The target is a CopG family transcriptional regulator from the Terrabacteria group.

Target sequence: MSDVKHKLPETERKTKTIVFRIREDEYDRLKTLSDELRGYKSPNEIARLITLEWLDHKQTFKPKQVFDNETFEVMKDLRILASELRNDIQGIARNFNQYIKLLNTRKLRNELSVDDLKNIDEFRQQFKKTRKNIGDFNRKVGSLSQQSK

Starting binder sequence: SKELRRKAYEMVADAVKNGEDFDEYYDGLIEEAKSAESEQDRLDMIVAIAYFVLFAGFAALAQEALNN

Modelled complex:
Amino acid sequence: MSDVKHKLPETERKTKTIVFRIREDEYDRLKTLSDELRGYKSPNEIARLITLEWLDHKQTFKPKQVFDNETFEVMKDLRILASELRNDIQGIARNFNQYIKLLNTRKLRNELSVDDLKNIDEFRQQFKKTRKNIGDFNRKVGSLSQQSK
Amino acid sequence: SKELRRKAYEMVADAVKNGEDFDEYYDGLIEEAKSAESEQDRLDMIVAIAYFVLFAGFAALAQEALNN
């Protein structure tokens, strides 16, 4: 029996190379992911693993997992609504901090009155609008569940 | 101030515990501020009402998010 070095089977060998260019910010995102995973993989290996994971999911899901067009449109609407809700909430918090500083300043100057609360109605209306948008989001999610089942 | 924020948080918690409508609770707080006996109490109540609107607003959003 001859001395044969251990060789990987052809199906396990990496014999092909893919070359592409990406922007520095895209590379930095791969580098960050590599560091976070503690797997000690290079950005190239992370890109390989993500690509293979996508291919595996595509072959597992996509041809046989059919969302009709209405379901896809609902999913797009949900993404938009979620973004709007995030922006509304962040805007309320920022504007409230500015408003409270104004009220406290007027309080220290002995200029504060109940009339200064007229601007609070805008916050109350912003909360009511945001609450309605949350309700719309929940109803849209509910319609998706009924369509899927 | 921290004391006025705590007072407002307690008002919201009380309203939620008792199932009270936040808009009706707010109207009551406005009337209390208008009838306050001292200027300092009125000024403090005005700031507390502002914090109440914030905390009640977020409580209503949370209730709506958990609904259905």

All structures and outcomes here were predicted by computer, and none was tested in an experiment.

## V53I

The first mutant lengthened V53, a valine in the binder's third helix that rested against the target's I120 and R124. V53I was predicted to be highly damaging, and the model could no longer place the binder with confidence.

Isoleucine keeps the greasy, branched character of valine and adds only a methyl group. That suggested a site with little room to spare, although there was no reliable structure to show a clash. The starting design remained the parent sequence, on which the next mutant was built.

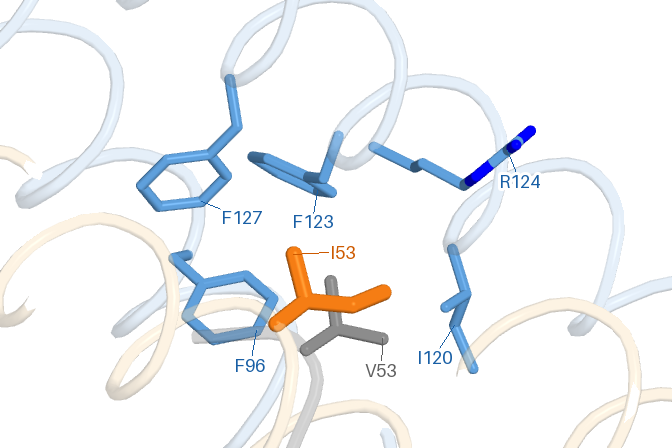
V53I with the target's F96, I120, F123, R124 and F127, showing the old side chain in gray, the new one in orange and target residues in blue. In every panel, a dashed line is a polar contact in that particular model; the text follows the consensus of the predictions, so the two can differ.

## E64D

Near the end of the same helix, E64D shortened a glutamate that lay along the target's R131, I134 and G135, formed a salt bridge with R131 and made a backbone hydrogen bond to N138. This substitution was expected to hurt badly.

No dependable binding arrangement emerged, and E64 stayed. Aspartate has the same charge but is one carbon shorter, so the glutamate's reach probably mattered, both for meeting the arginine and for covering the surface beside it.

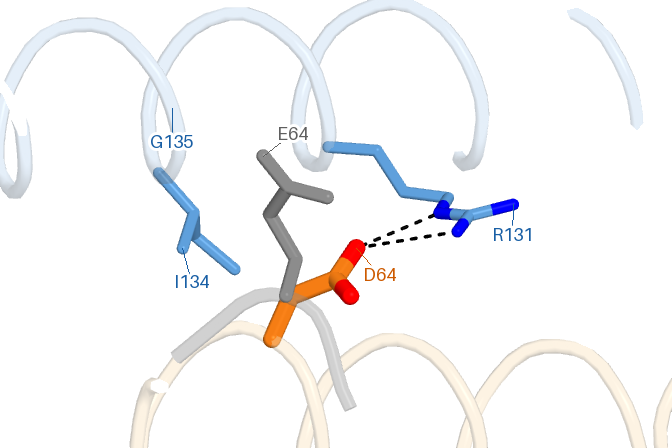
E64D next to the target's R131, I134 and G135.

## S35Q

S35, in the binder's second helix, had no consistent contact with the target. Replacing it with glutamine was predicted to be strongly advantageous, and S35Q became part of the parent sequence.

Q35 made no lasting contact either, though elsewhere the binder's L43 now met the target's N110. The contacts did little to explain so large a gain. Glutamine favors a helix more than serine does, so it may have steadied the binder's own fold.

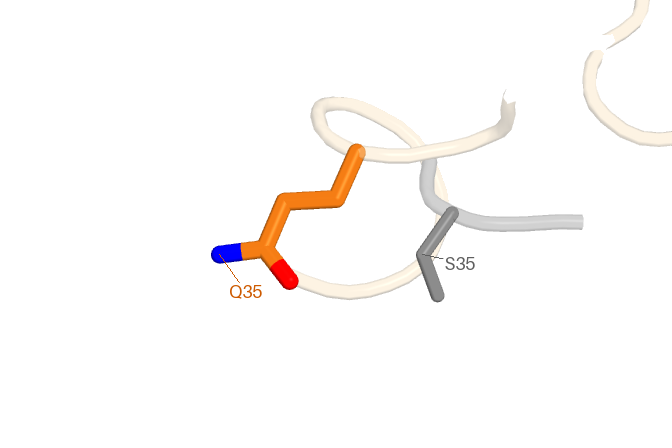
S35Q, with no target residue near enough to be drawn.

## Y26M, Y51L and L61Y

This mutant replaced two tyrosines and introduced another. In the parent sequence, Y26 hydrogen-bonded to the target's D121 and leaned on R124, while Y51 touched I100 and hydrogen-bonded to N104. L61 sat among the target's F127, T130, R131 and I134. Together, the substitutions were expected to hurt severely.

The binder's position became uncertain, and the mutant was dropped. Methionine and leucine cannot reproduce a tyrosine's hydrogen bonds, and a ring at 61 may have been too bulky. Any of these could have been responsible.

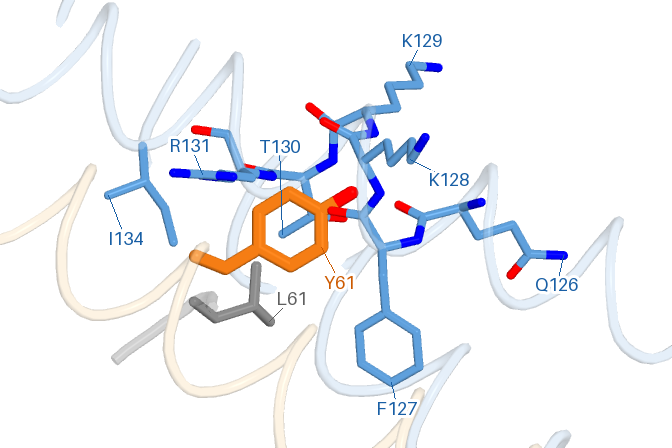
L61Y laid onto the earlier design's pose, among target residues including F127, T130, R131 and I134.

## F58I

F58I removed an aromatic ring in the third helix that lay against the target's A93 and F127. The model predicted it to be tolerated, with no real gain or loss, so the parent sequence kept F58.

I58 only grazed F127. The binder's V53 also lost touch with F127, while its A50 gained contact with the target's I100. The ring appeared dispensable, perhaps because nearby hydrophobic residues could still cover the surface.

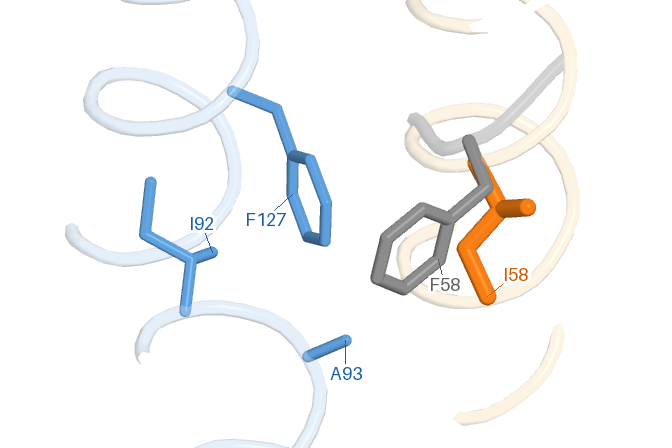
F58I beside the target's I92, A93 and F127.

## L4Q, D23E and Y26H

L4, in the first helix, only brushed the target's K107. In the second helix, D23 formed salt bridges with the target's R124 and K128, and Y26 engaged D121 and R124. Changing all three was predicted to be very damaging.

The model found no convincing placement, and nothing was carried forward. Glutamate would shift the charge at 23, and histidine might fall short of D121. Both mutants lacking Y26 had fared poorly, but each carried other substitutions, so its importance remained an inference.

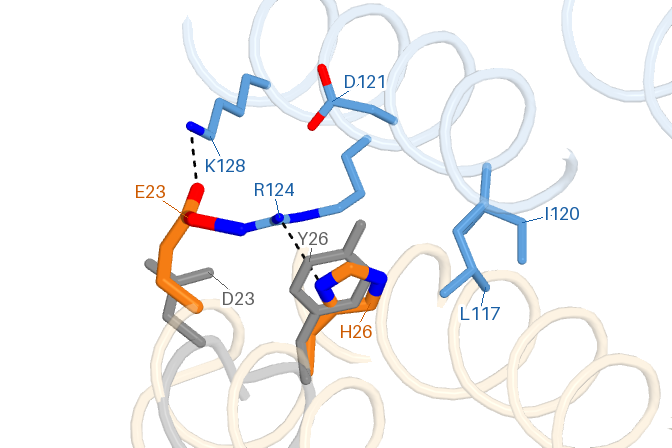
Y26H and D23E with the target's L117, I120, D121, R124 and K128.

## A33Y

A33Y put a large ring in place of a second-helix alanine that had no regular contact with the target. It was expected to help, and it joined S35Q in the parent sequence.

Y33 settled against the target's L117, as did the binder's I49. Meanwhile, the binder's L43 lost contact with N110, and its V47 with K107. The tyrosine probably paid for those losses by covering a hydrophobic leucine that alanine had been too small to reach.

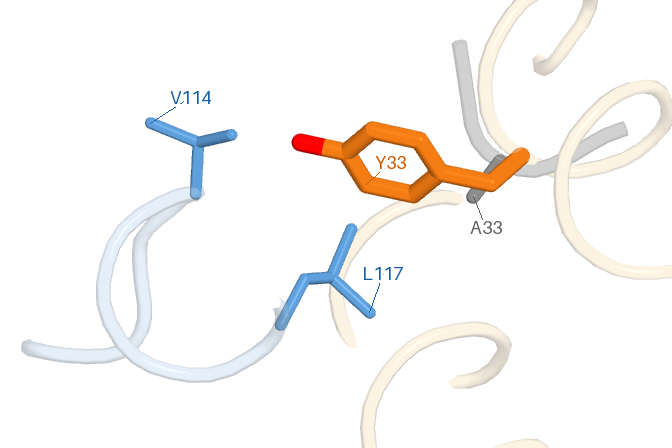
A33Y near the target's V114 and L117.

## Q40E

Early in the third helix, Q40 made only glancing contact with the target's K107. Its substitution with glutamate was expected to make little difference, and was not kept.

An acid near a lysine might have formed a salt bridge, but E40 held no persistent contact with the target. Opposite charges at an exposed edge often gain little, since water competes for both.

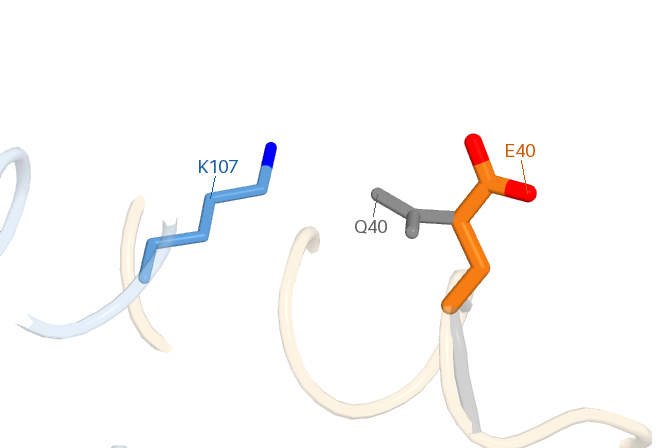
Q40E and the target's K107.

## I30M, A50V and L61I

All three of these substitutions stayed hydrophobic. I30 lightly touched the target's L117, A50 sat against I120, and L61 occupied its site by F127, T130, R131 and I134. The prediction for the combination was heavily damaging.

No trustworthy complex resulted, and the parent sequence stood. Valine and isoleucine branch close to the backbone, which suits a helix less well and could have crowded positions 50 and 61. Shape seemed to matter as well as greasiness, though the individual effects could not be separated.

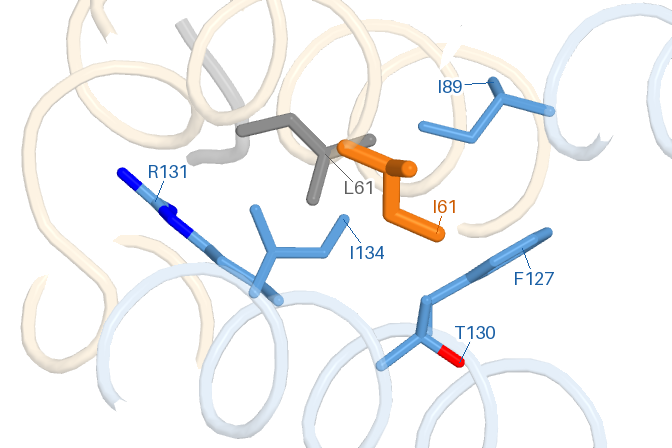
L61I with the target's I89, F127, T130, R131 and I134.

## F58W, L61Q and E64Q

These substitutions fell on successive turns of the third helix. F58 touched the target's A93 and F127, L61 covered the stretch from F127 to I134, and E64 paired with R131. The mutant was expected to hurt a great deal, and was set aside.

Again the model could not settle on how the binder sat. A larger ring, a polar group in a hydrophobic site and the loss of the charge facing R131 were all plausible causes.

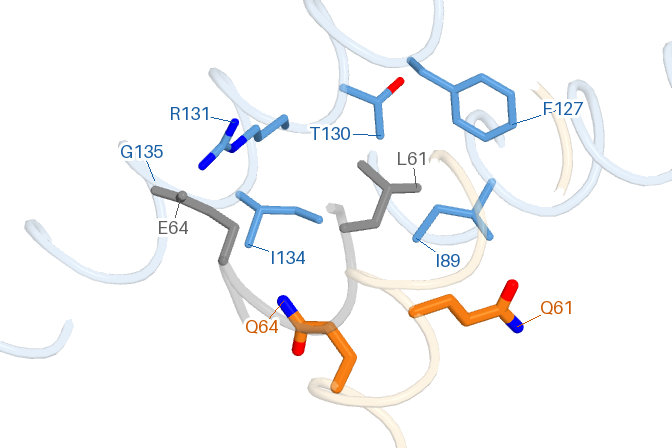
E64Q and L61Q laid onto the earlier design's pose, with target residues including F127, R131, I134 and G135.

## G57Y

G57, a glycine in the third helix, was just within reach of the target's F127. Giving it a tyrosine side chain was predicted to be seriously damaging, so the glycine stayed.

Y57 did touch the target's A93, F127 and T130, and the binder's N68 gained a hydrogen bond to N138. However, the binder's F58 and L61 both lost F127, and its L43 lost K107. The ring probably acted as a wedge, making its own contacts at the expense of a close fit between the helices.

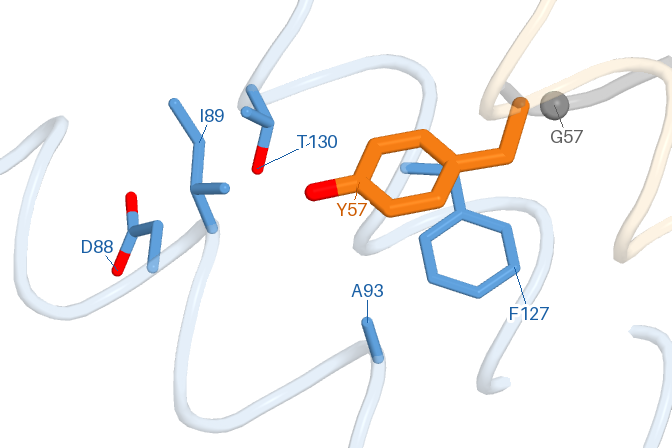
G57Y among the target's D88, I89, A93, F127 and T130.

## D23G, L61K and N68L

Here the substitutions removed the aspartate paired with the target's R124 and K128, the leucine beside F127 and I134, and the terminal asparagine that rested on N138. As a set, they were expected to hurt sharply.

The mutant had no credible docking position and was discarded. Glycine cannot form the salt bridges, and lysine would bring a positive charge close to the target's R131. Every mutant altering L61 had now lost its placement, although none had changed L61 alone.

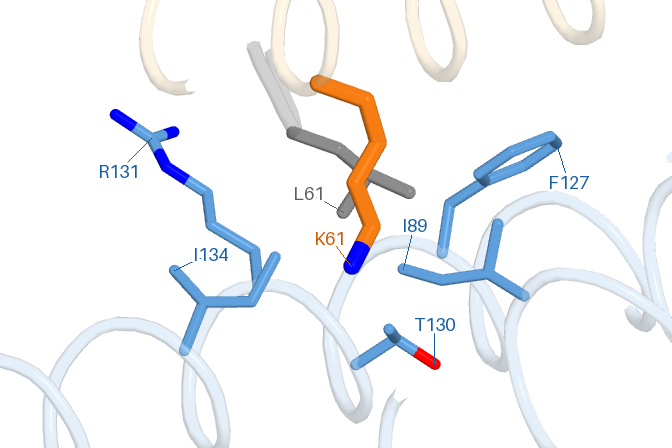
L61K laid onto the earlier design's pose, near the target's I89, F127, T130, R131 and I134.

## Q40R, V47I and V53I

V53I returned with two other third-helix substitutions. Q40 skimmed the target's K107, and V47 skimmed N104, K107 and L112. In this parent sequence, V53 was nestled against F96, I120, R124 and F127. The trio was predicted to be very damaging and was not adopted.

R40 put a positive charge near the target's K107, I47 touched L103 and K107, and I53 met F123 in place of F96. The binder's E39 and R42 picked up L112 and its L43 picked up N110, but its I46 lost L112 and L117, and its I49 lost L117. Charge repulsion and a helix displaced by bulkier side chains may both have contributed, consistent with the earlier result for V53I alone.

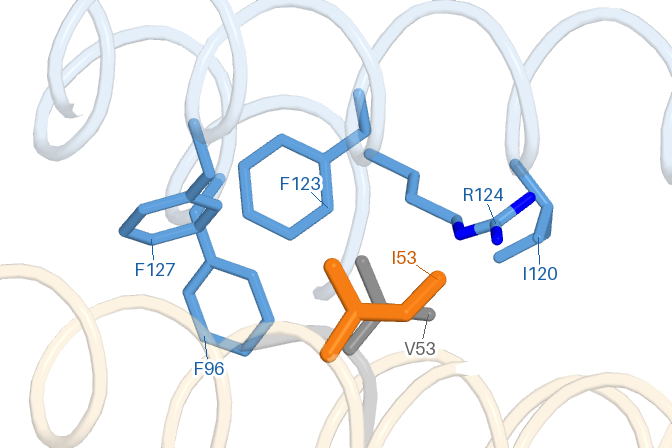
V53I with the target's F96, I120, F123, R124 and F127.

## R5E

R5E reversed a charge in the first helix, at a position with no sustained target contact. It was predicted to be tolerated but no better, and the parent sequence retained R5.

E5 also stayed clear of the target, which was probably why its charge mattered so little.

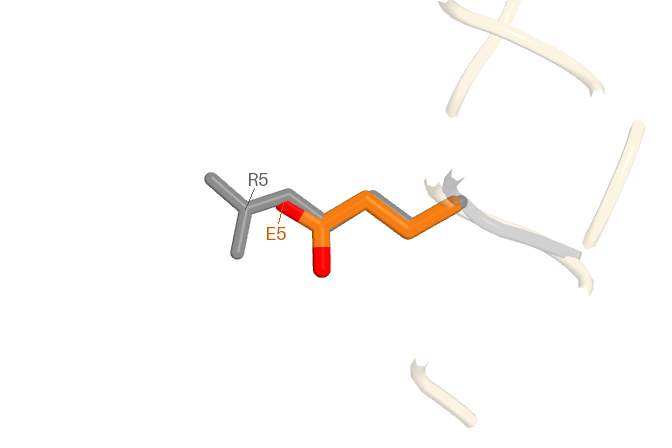
R5E, with no target residue close enough to show.

## K2E, L43D and A48F

Neither K2 in the first helix nor A48 in the third had steady contact with the target, whereas L43 lay against its K107 and L112. This mutant was predicted to be advantageous, and all three substitutions entered the parent sequence.

D43 still touched K107 and L112, E2 and F48 stayed off the interface, and the binder's I30 gained firmer contact with L117. Aspartate may have suited the nearby lysine, though no salt bridge appeared, and F48 may have added packing within the binder. No single substitution could be credited.

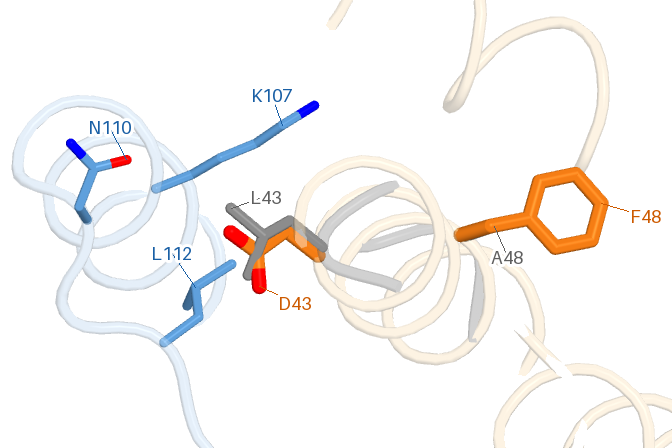
L43D and A48F with the target's K107, N110 and L112.

## D43S, D44E and A60N

D43 rested on the target's K107 and L112, D44 formed a salt bridge with K107, and A60 scarcely reached R131. Replacing them was expected to be roughly neutral, leaving the parent sequence unchanged.

S43 and E44 kept only faint contacts and the salt bridge disappeared, while N60 came to lie against R131. Either the gain offset the losses or these peripheral contacts carried little weight.

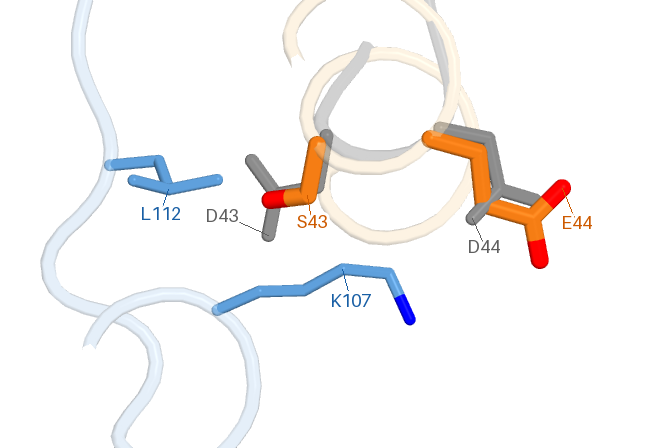
D43S and D44E beside the target's K107 and L112.

## The resulting design

The best design carried K2E, A33Y, S35Q, L43D and A48F. It was predicted to be far better than the starting binder, with a confidently modelled interface.

Final binder sequence: SEELRRKAYEMVADAVKNGEDFDEYYDGLIEEYKQAESEQDRDDMIVFIAYFVLFAGFAALAQEALNN

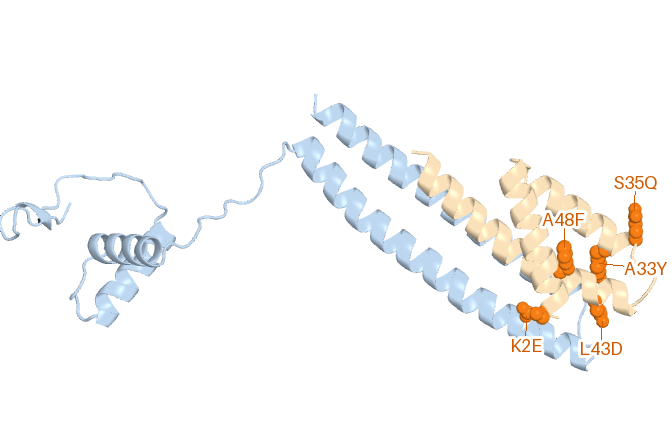
The whole final complex, with the target in pale blue, the binder in pale orange and side chains that differ from the start as orange spheres.

## What this target wants

The predictions favored a closely fitting hydrophobic face on the binder's third helix. A50, V53, L54 and L61 covered the target's F96, I100, I120, F127 and I134, with valine preferred over isoleucine at 53 and glycine over tyrosine at 57. Position 58 accepted phenylalanine or isoleucine. The target's L117 rewarded added coverage from Y33, alongside the binder's I30, I46 and I49. Helix-friendly Q35 was favored too, despite lying off the interface.

Around that core, the favored design set acids against the target's basic residues: D23 against R124 and K128, D44 against K107, and E64 against R131, where the shorter aspartate would not do. Its Y26 and Y51 combined packing with hydrogen bonds to the target's D121 and N104. The case for keeping D23, Y26, A50, Y51 and L61 rested on combined substitutions and was less certain. Overall, the predictions argued against adding bulk to the center of the interface, shortening E64 and, more tentatively, placing positive charges near the target's K107 or R131.